# Designing a minibinder against a rubrerythrin diiron-binding domain-containing protein

The target is a bacterial rubrerythrin diiron-binding domain-containing protein.

Target sequence: MENKNDDVLELMRSYELLLKDLYALFALKISEEKEFWLKLSEEENKHAYWLEVLGANMQKQNISLNGDDRFNLPLMKSSISHIQESLEDFKKVEISLFDALTFASDMENSMIEKKFFEVFYGINDDFDRVMKLLKEETIAHSQRIEEKLKKCSTC

Starting binder sequence: SSKLEARYELLEAEVVVLAMKIDSSKGELREIVEDLRELVREFPELDGLVEELRRAVDEGSEEKITEALKRLREAVRAKAQ

In silico complex, binder last:
Amino acid sequence: MENKNDDVLELMRSYELLLKDLYALFALKISEEKEFWLKLSEEENKHAYWLEVLGANMQKQNISLNGDDRFNLPLMKSSISHIQESLEDFKKVEISLFDALTFASDMENSMIEKKFFEVFYGINDDFDRVMKLLKEETIAHSQRIEEKLKKCSTC
Amino acid sequence: SSKLEARYELLEAEVVVLAMKIDSSKGELREIVEDLRELVREFPELDGLVEELRRAVDEGSEEKITEALKRLREAVRAKAQ
């Protein structure tokens, strides 16, 4: 049943949905920055939608992904497990703004460092553009989080 | 055709995401509007709908972009059948 290339896209989508949930949780727990976190959460939800549309589109066109899912599959699974475990832990404790921003920065930068959006190449122009824009969005998220972290001198 | 609708769905999703940050994404959105114009070039009756979207992007109105996409989506789906 499972196409390994579909697994990779689904793992990428799952990571974005976990970030959506993480930022929604931070919005609830850190009320002084509620809107900052809610905006990030909304953006991650739309990134997940984008990946869902991409996957459905590739299936409709009977296009096989050129990427080799061996390149990053274990790394993606490990990254997902890390966020899942951390999210459950965060539900149980108070979270400082500094700790939330630090963790968020780490999770956004991890996608860039692990080249999530560069696993595949040569599919078609639309696929390449989606991956490029997702990478740019992730960089922008990291920059927004880092800017707020720098201003958090008294956290 | 199914290829037309499939390609449109990807471009539409890009517009939805970029419209959330319209103040900084107009250049990228204009490129996507031109991709949409090319996608539907054999259906001149859709030119006005693509132009409506272009104007909404230029105005920087996420609300108008959403309305223009709704109309264009319905028209593209009709041609794909």

All structures and binding effects here come from computation rather than measurement.

## Round 1: E9D/M20P

In the binder's first helix, Glu9 forms a salt bridge with target Lys60, and Met20 rests against target Glu42, Glu43 and Lys46. What's the verdict on E9D/M20P?

Unfavourable, with weaker predicted binding, so the starting design stays. The variant has no reliable bound arrangement. Proline may disrupt the helix and the shorter aspartate may reach Lys60 less easily, but the two effects cannot be separated.

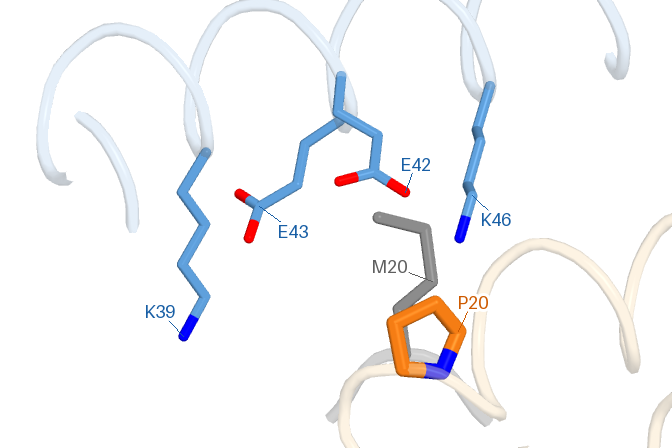
M20P near target Glu42, Glu43 and Lys46, with the old side chain gray, the new one orange and target residues blue. Only one of the repeated predictions is pictured each time, with dashes for its possible hydrogen bonds; the text goes by what most predictions agree on, which may be fewer bonds.

## Round 2: A6H/D35Y

Binder Ala6 touches target Gln61 and makes a backbone hydrogen bond to Asn57. Asp35, in the binder's second helix, pairs with target Arg129. Is A6H/D35Y likely to harm binding?

No, it is predicted to be about neutral, and the pair is not kept. The binder sits differently, with His6 hydrogen-bonding to target Glu137 and Tyr35 finding no lasting partner. A similar outcome can therefore hide a different interface.

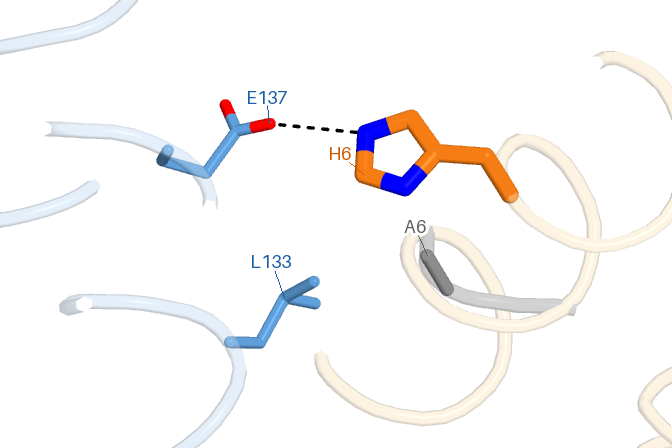
A6H with target Leu133 and Glu137, the old binder overlaid on the new pose.

## Round 3: V17I

Binder Val17 lies against target Lys46, His47 and Trp50. Imagine a version that differs only by V17I. How would its affinity compare?

Its predicted affinity is much higher, and V17I is carried forward. Ile17 still touches target Trp50 but trades Lys46 and His47 for Leu133, Leu134 and Glu137. The extra carbon probably helps it span the nonpolar surfaces of two target helices.

Nearby packing rearranges too, while binder Glu9 gains a hydrogen bond to target Asn57 and binder Lys21 a salt bridge to target Glu136.

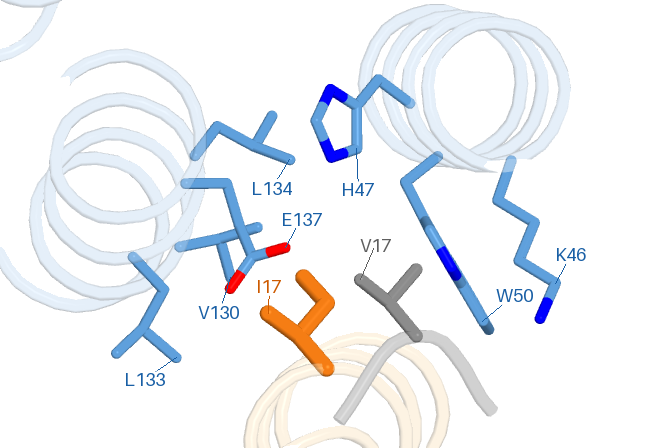
V17I among target Lys46, His47, Trp50, Leu133, Leu134 and Glu137.

## Round 4: E14M/V16W

Binder Glu14 forms a salt bridge with target Arg129 and also touches Val130 and Leu133. Binder Val16 meets target Trp50. What's the verdict on E14M/V16W?

Strongly unfavourable: modelled binding is far weaker than for the best design so far. Both new side chains keep the same packing partners, but target Arg129 loses its salt bridges to binder positions 14 and 35. Losing those polar partners may outweigh the contacts gained elsewhere, though the bulky tryptophan could also contribute.

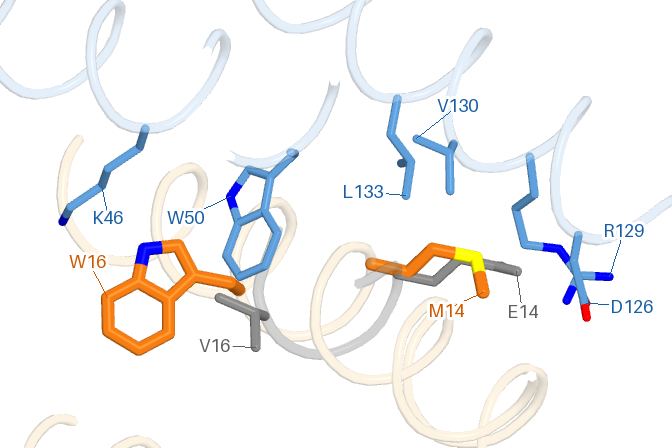
E14M/V16W with target Trp50, Arg129, Val130 and Leu133.

## Round 5: L11V

Binder Leu11 only grazes target Arg129. Is L11V likely to be harmful?

Yes, it is predicted to be very harmful. Val11 makes no consistent target contact, and binder Asp35 loses its salt bridge to Arg129. Direct contacts explain little of so large a drop. Valine, which is shorter and less suited to helices, may unsettle the binder's own structure.

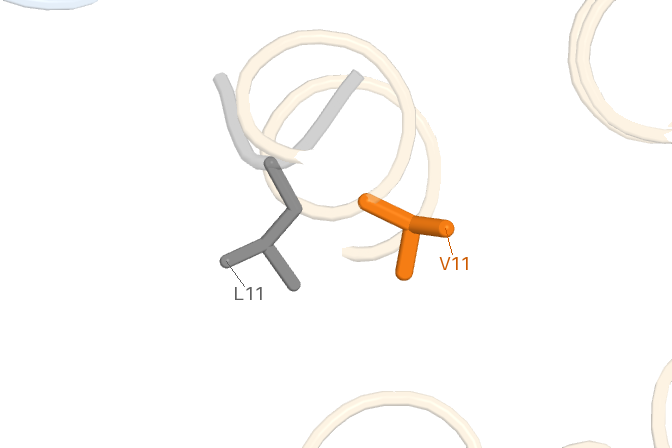
L11V, the old binder overlaid on the new pose, with no target residue near enough to draw.

## Round 6: L10R/K21I

Binder Leu10 nestles against target Asn57 and Phe127, while Lys21, in a binder loop, pairs with target Glu136 and Glu137. How would a version carrying L10R/K21I compare with the best design so far?

Its computed affinity is much lower, and its position on the target is uncertain. Arginine brings charge to an aromatic contact, and isoleucine cannot form salt bridges. Either could account for the loss.

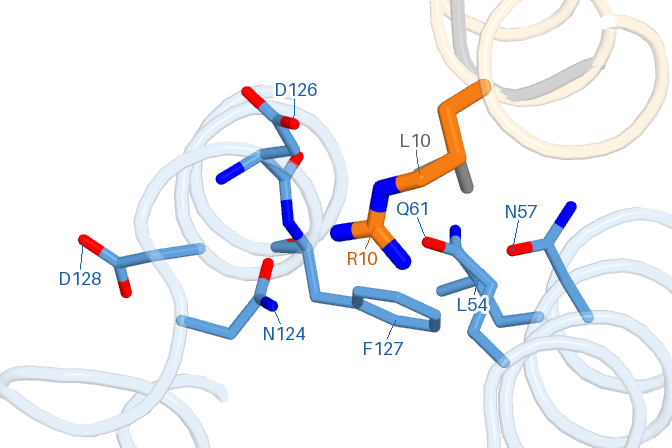
L10R near target Leu54, Asn57, Asp126 and Phe127, the variant overlaid on the earlier pose.

## Round 7: D35W

Binder Asp35 forms a salt bridge with target Arg129. What's the verdict on D35W?

Unfavourable, with far weaker predicted binding and no dependable pose. Losing the charge pair may matter here. Tyrosine at this position is tolerated in round 2, however, alongside A6H and in another pose, so the cost of an aromatic residue seems to depend on context.

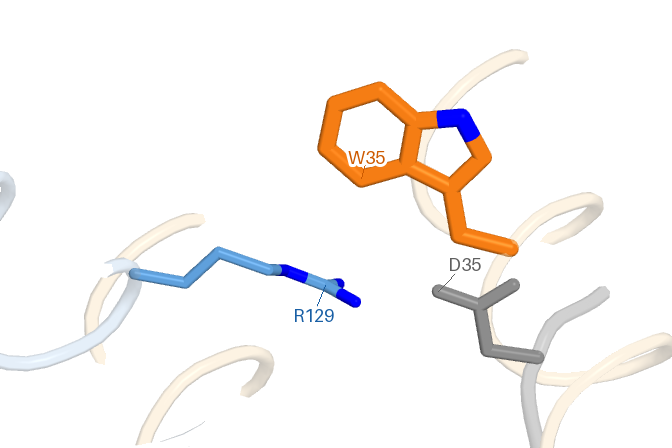
D35W beside target Arg129, the variant overlaid on the earlier pose.

## Round 8: E14Q/M20E

Binder Glu14 pairs with target Arg129 and lies against Val130 and Leu133. Binder Met20 now only brushes target Glu43, Lys46 and Glu137. Is E14Q/M20E likely to harm binding?

No, it is predicted to be beneficial, and both substitutions join V17I. Gln14 hydrogen-bonds to Arg129 and keeps the contacts with Val130 and Leu133. Glu20 gains a salt bridge to Lys46, although it sits near the like-charged Glu137. Binder Ile17 loses touch with target Leu134 and Glu137.

The gain may come from adding a charge pair while leaving Arg129 a polar partner, but neither substitution can be credited alone.

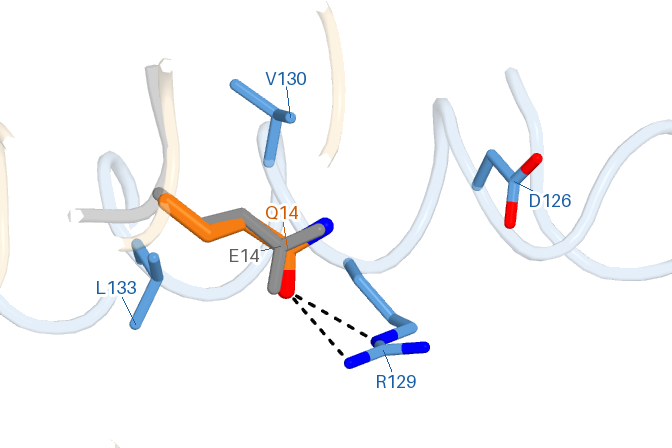
E14Q with target Asp126, Arg129, Val130 and Leu133.

## Round 9: L10M/I17V

Binder Leu10 contacts target Asn57, Asp126 and Phe127, and binder Ile17 spans target Trp50 and Leu133. Imagine the best design so far with only L10M/I17V added. How would its affinity compare?

It is predicted to be much lower, and no trustworthy complex emerges. Flexible methionine may fit less snugly than leucine, and valine shortens the reach of position 17. This round cannot apportion the loss.

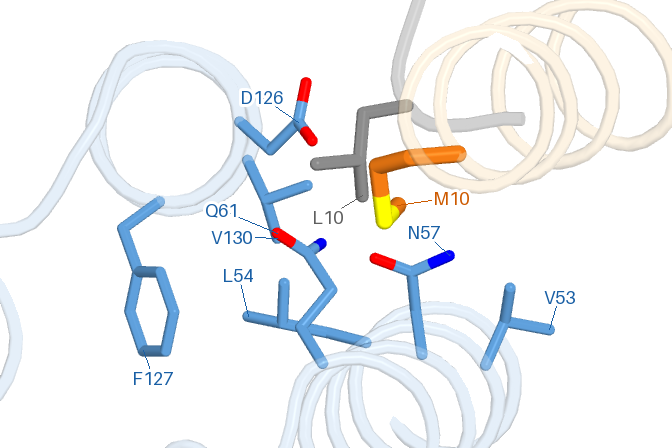
L10M among target Leu54, Asn57, Asp126 and Phe127.

## Round 10: I32D/D35E

In the binder's second helix, Ile32 has no regular target contact and Asp35 now just skims target Arg129. What's the verdict on I32D/D35E?

Very unfavourable: computed binding is much weaker. Glu35 pairs with target Lys132 and some new packing appears, but binder Lys21 loses its salt bridge to target Glu137. These contacts do not readily explain the size of the drop. A charge replacing nonpolar Ile32 might disturb the binder's fold.

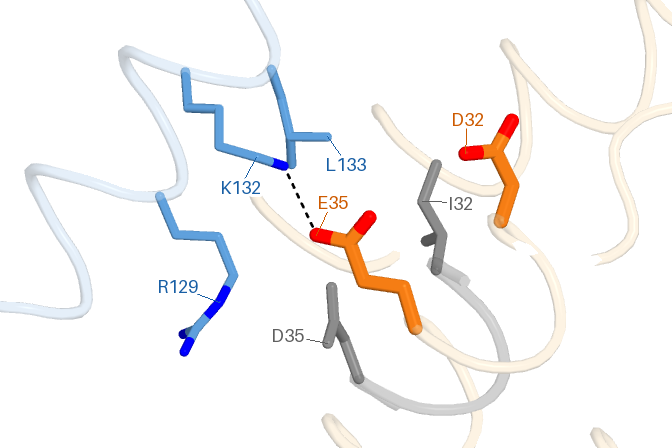
I32D/D35E with target Arg129, Lys132 and Leu133, the old binder overlaid on the new pose.

## Round 11: Q14M

Binder Gln14 hydrogen-bonds to target Arg129 and leans on Val130 and Leu133. Is Q14M likely to be harmful?

Yes, a large loss of binding is predicted, with no clear placement on the target. Methionine is similar in size but lacks the amide, which suggests that this position needs a polar partner for Arg129. Round 4 fits that reading.

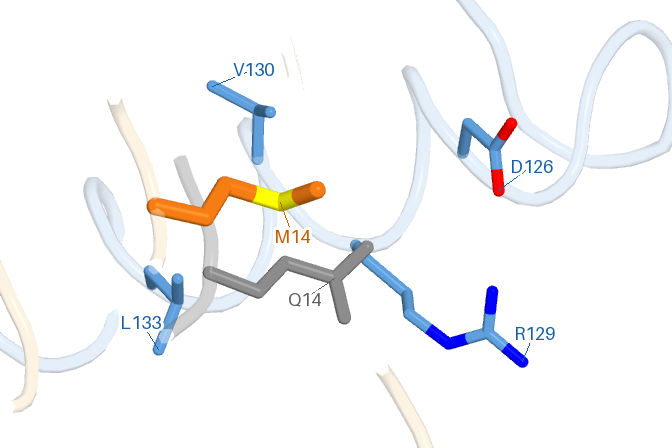
Q14M beside target Asp126, Arg129, Val130 and Leu133.

## Round 12: A6Y/Q14K

Binder Ala6 sits against target Asn57 and Gln61, and binder Gln14 bonds to target Arg129. Suppose only A6Y/Q14K is introduced. How would affinity compare with the best design so far?

Expected affinity is far lower, and the binding geometry is unresolved. Tyrosine may crowd the close approach to Asn57, while lysine may be repelled by Arg129. Neither effect is isolated.

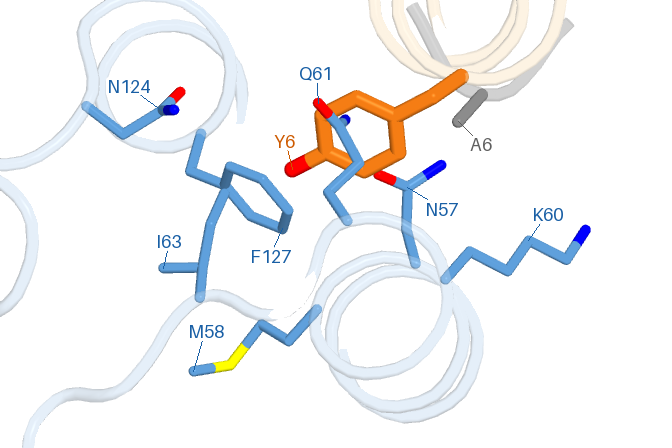
A6Y near target Asn57, Lys60, Gln61 and Phe127, the variant overlaid on the earlier pose.

## Round 13: I17V

Binder Ile17 touches target Trp50 and Leu133. What's the verdict on I17V alone?

Unfavourable, with much weaker modelled binding. Val17 keeps Trp50 but meets target Lys46 instead of Leu133. Binder Leu10 shifts from target Phe127 to Val53, Leu54 and Val130, and binder Glu9 loses its hydrogen bond to target Asn57. As in round 3, one carbon appears to influence how the whole helix sits.

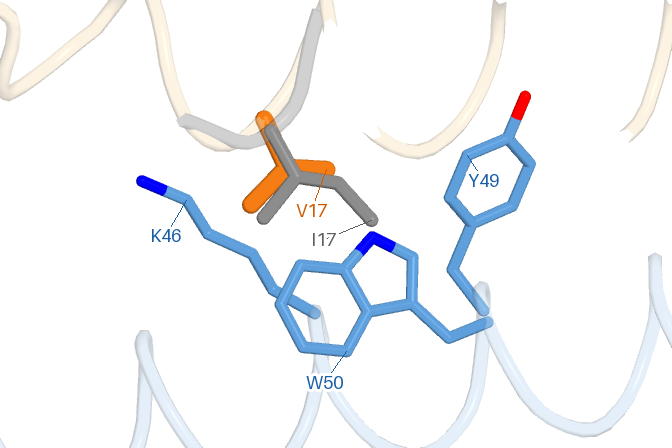
I17V with target Lys46, Tyr49 and Trp50, the old binder overlaid on the new pose.

## Round 14: V16E/L46F

Binder Val16 rests on target Trp50, while Leu46, in the binder's third helix, has no persistent target contact. Is V16E/L46F likely to harm binding?

Yes, it is predicted to be harmful. Glu16 still touches Trp50, and Phe46 gains no stable contact. Binder Gln14 loses its hydrogen bond to target Arg129, and binder Glu20 exchanges its salt bridge with target Lys46 for a hydrogen bond to His47. Those changes may explain the decline, and either substitution could cause them.

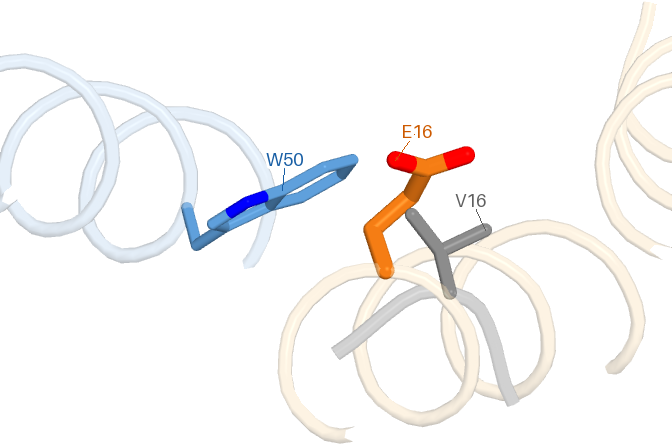
V16E beside target Trp50.

## Round 15: L10P

Binder Leu10 lies against target Asn57, Asp126 and Phe127. Picture the best design so far changed only by L10P. How would its affinity compare?

Predicted affinity is far lower, with no convincing bound structure. Proline removes much of leucine's packing surface and cannot donate a backbone hydrogen bond, so it probably damages both the contact and the helix.

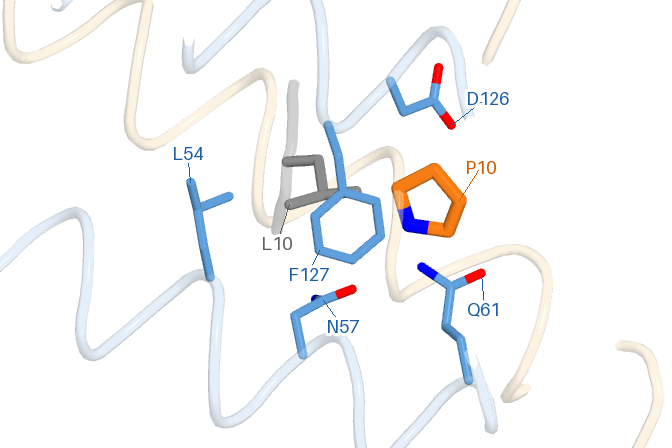
L10P near target Asn57, Asp126 and Phe127, the variant overlaid on the earlier pose.

## Round 16: L10E

The same binder leucine, touching target Asn57, Asp126 and Phe127, now becomes glutamate. What's the verdict on L10E?

Strongly unfavourable for predicted binding, and the binder cannot be placed reliably. Glutamate suits helices, so likelier causes are repulsion from Asp126 and lost nonpolar contact with Phe127.

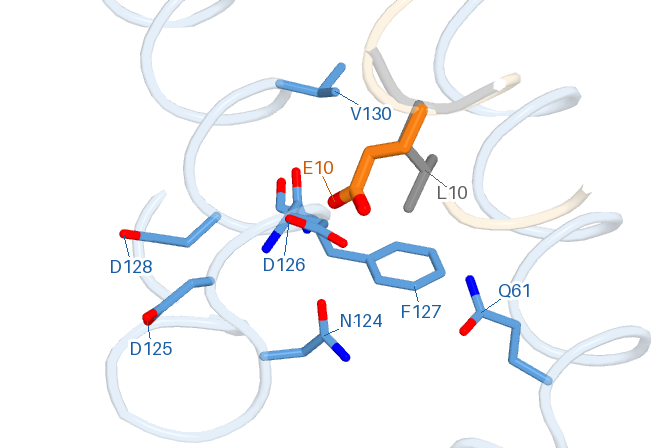
L10E near target Asp125, Asp126, Phe127 and Asp128, the variant overlaid on the earlier pose.

## Round 17: A6S/Q14R

Binder Ala6 contacts target Asn57 and Gln61, while binder Gln14 contacts target Arg129, Val130 and Leu133. Is A6S/Q14R likely to be harmful?

Yes, computed binding is much weaker. Ser6 preserves alanine's contacts. Arg14 lies against the same target residues as glutamine but replaces the hydrogen bond with a positive charge beside Arg129. Repulsion is the likelier explanation, although serine's effect is not tested separately.

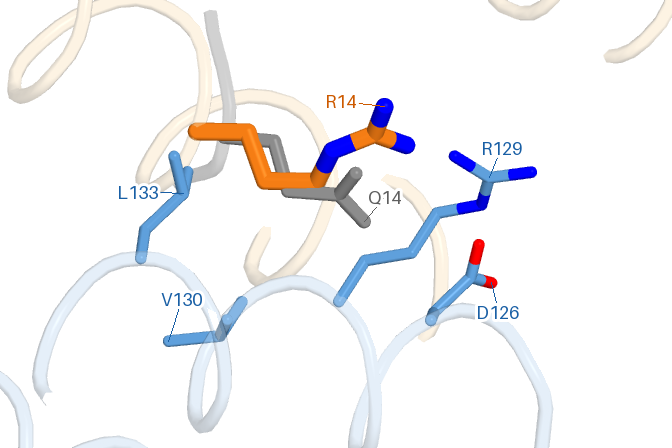
Q14R with target Asp126, Arg129, Val130 and Leu133.

## What the target wants

The best design overall carries E14Q/V17I/M20E. It is predicted to bind far better than the starting design, with a confidently modelled interface.

Final binder sequence: SSKLEARYELLEAQVVILAEKIDSSKGELREIVEDLRELVREFPELDGLVEELRRAVDEGSEEKITEALKRLREAVRAKAQ

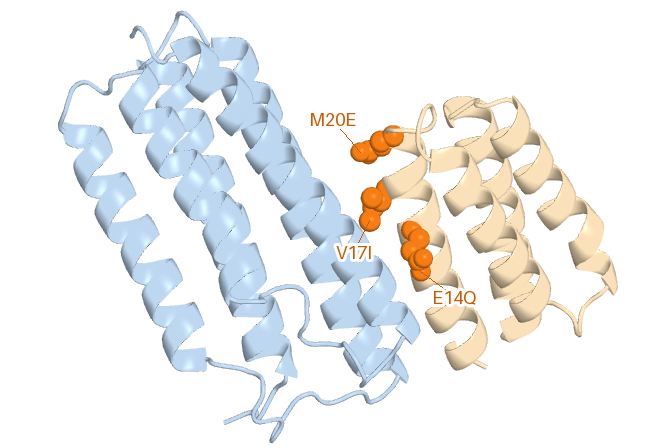
The final complex, with the target pale blue, the binder pale orange and the E14Q/V17I/M20E side chains as orange spheres.

The predictions favour an interface carried by the binder's first helix. Its clearest preference is isoleucine over valine at position 17, linking target Trp50 and Leu133. Binder Ala13, Val16 and Leu18 add nonpolar contact with those two residues, and binder Leu10 fits against target Phe127. Binder position 14 does best with a polar partner for target Arg129, either glutamate or, as in the final design, glutamine.

Around this centre, the favoured design keeps a small binder residue at position 6, near target Asn57 and Gln61. Binder Glu9, Glu20 and Lys21 supply opposite charges to target Lys60, Lys46 and Glu137, respectively.

The predictions argue against proline in the first helix, charge at binder position 10, and methionine or positive charge at position 14, though some of this evidence comes from paired substitutions. They also favour keeping binder Leu11 and Asp35, where a substitution can be costly despite limited contact with the target.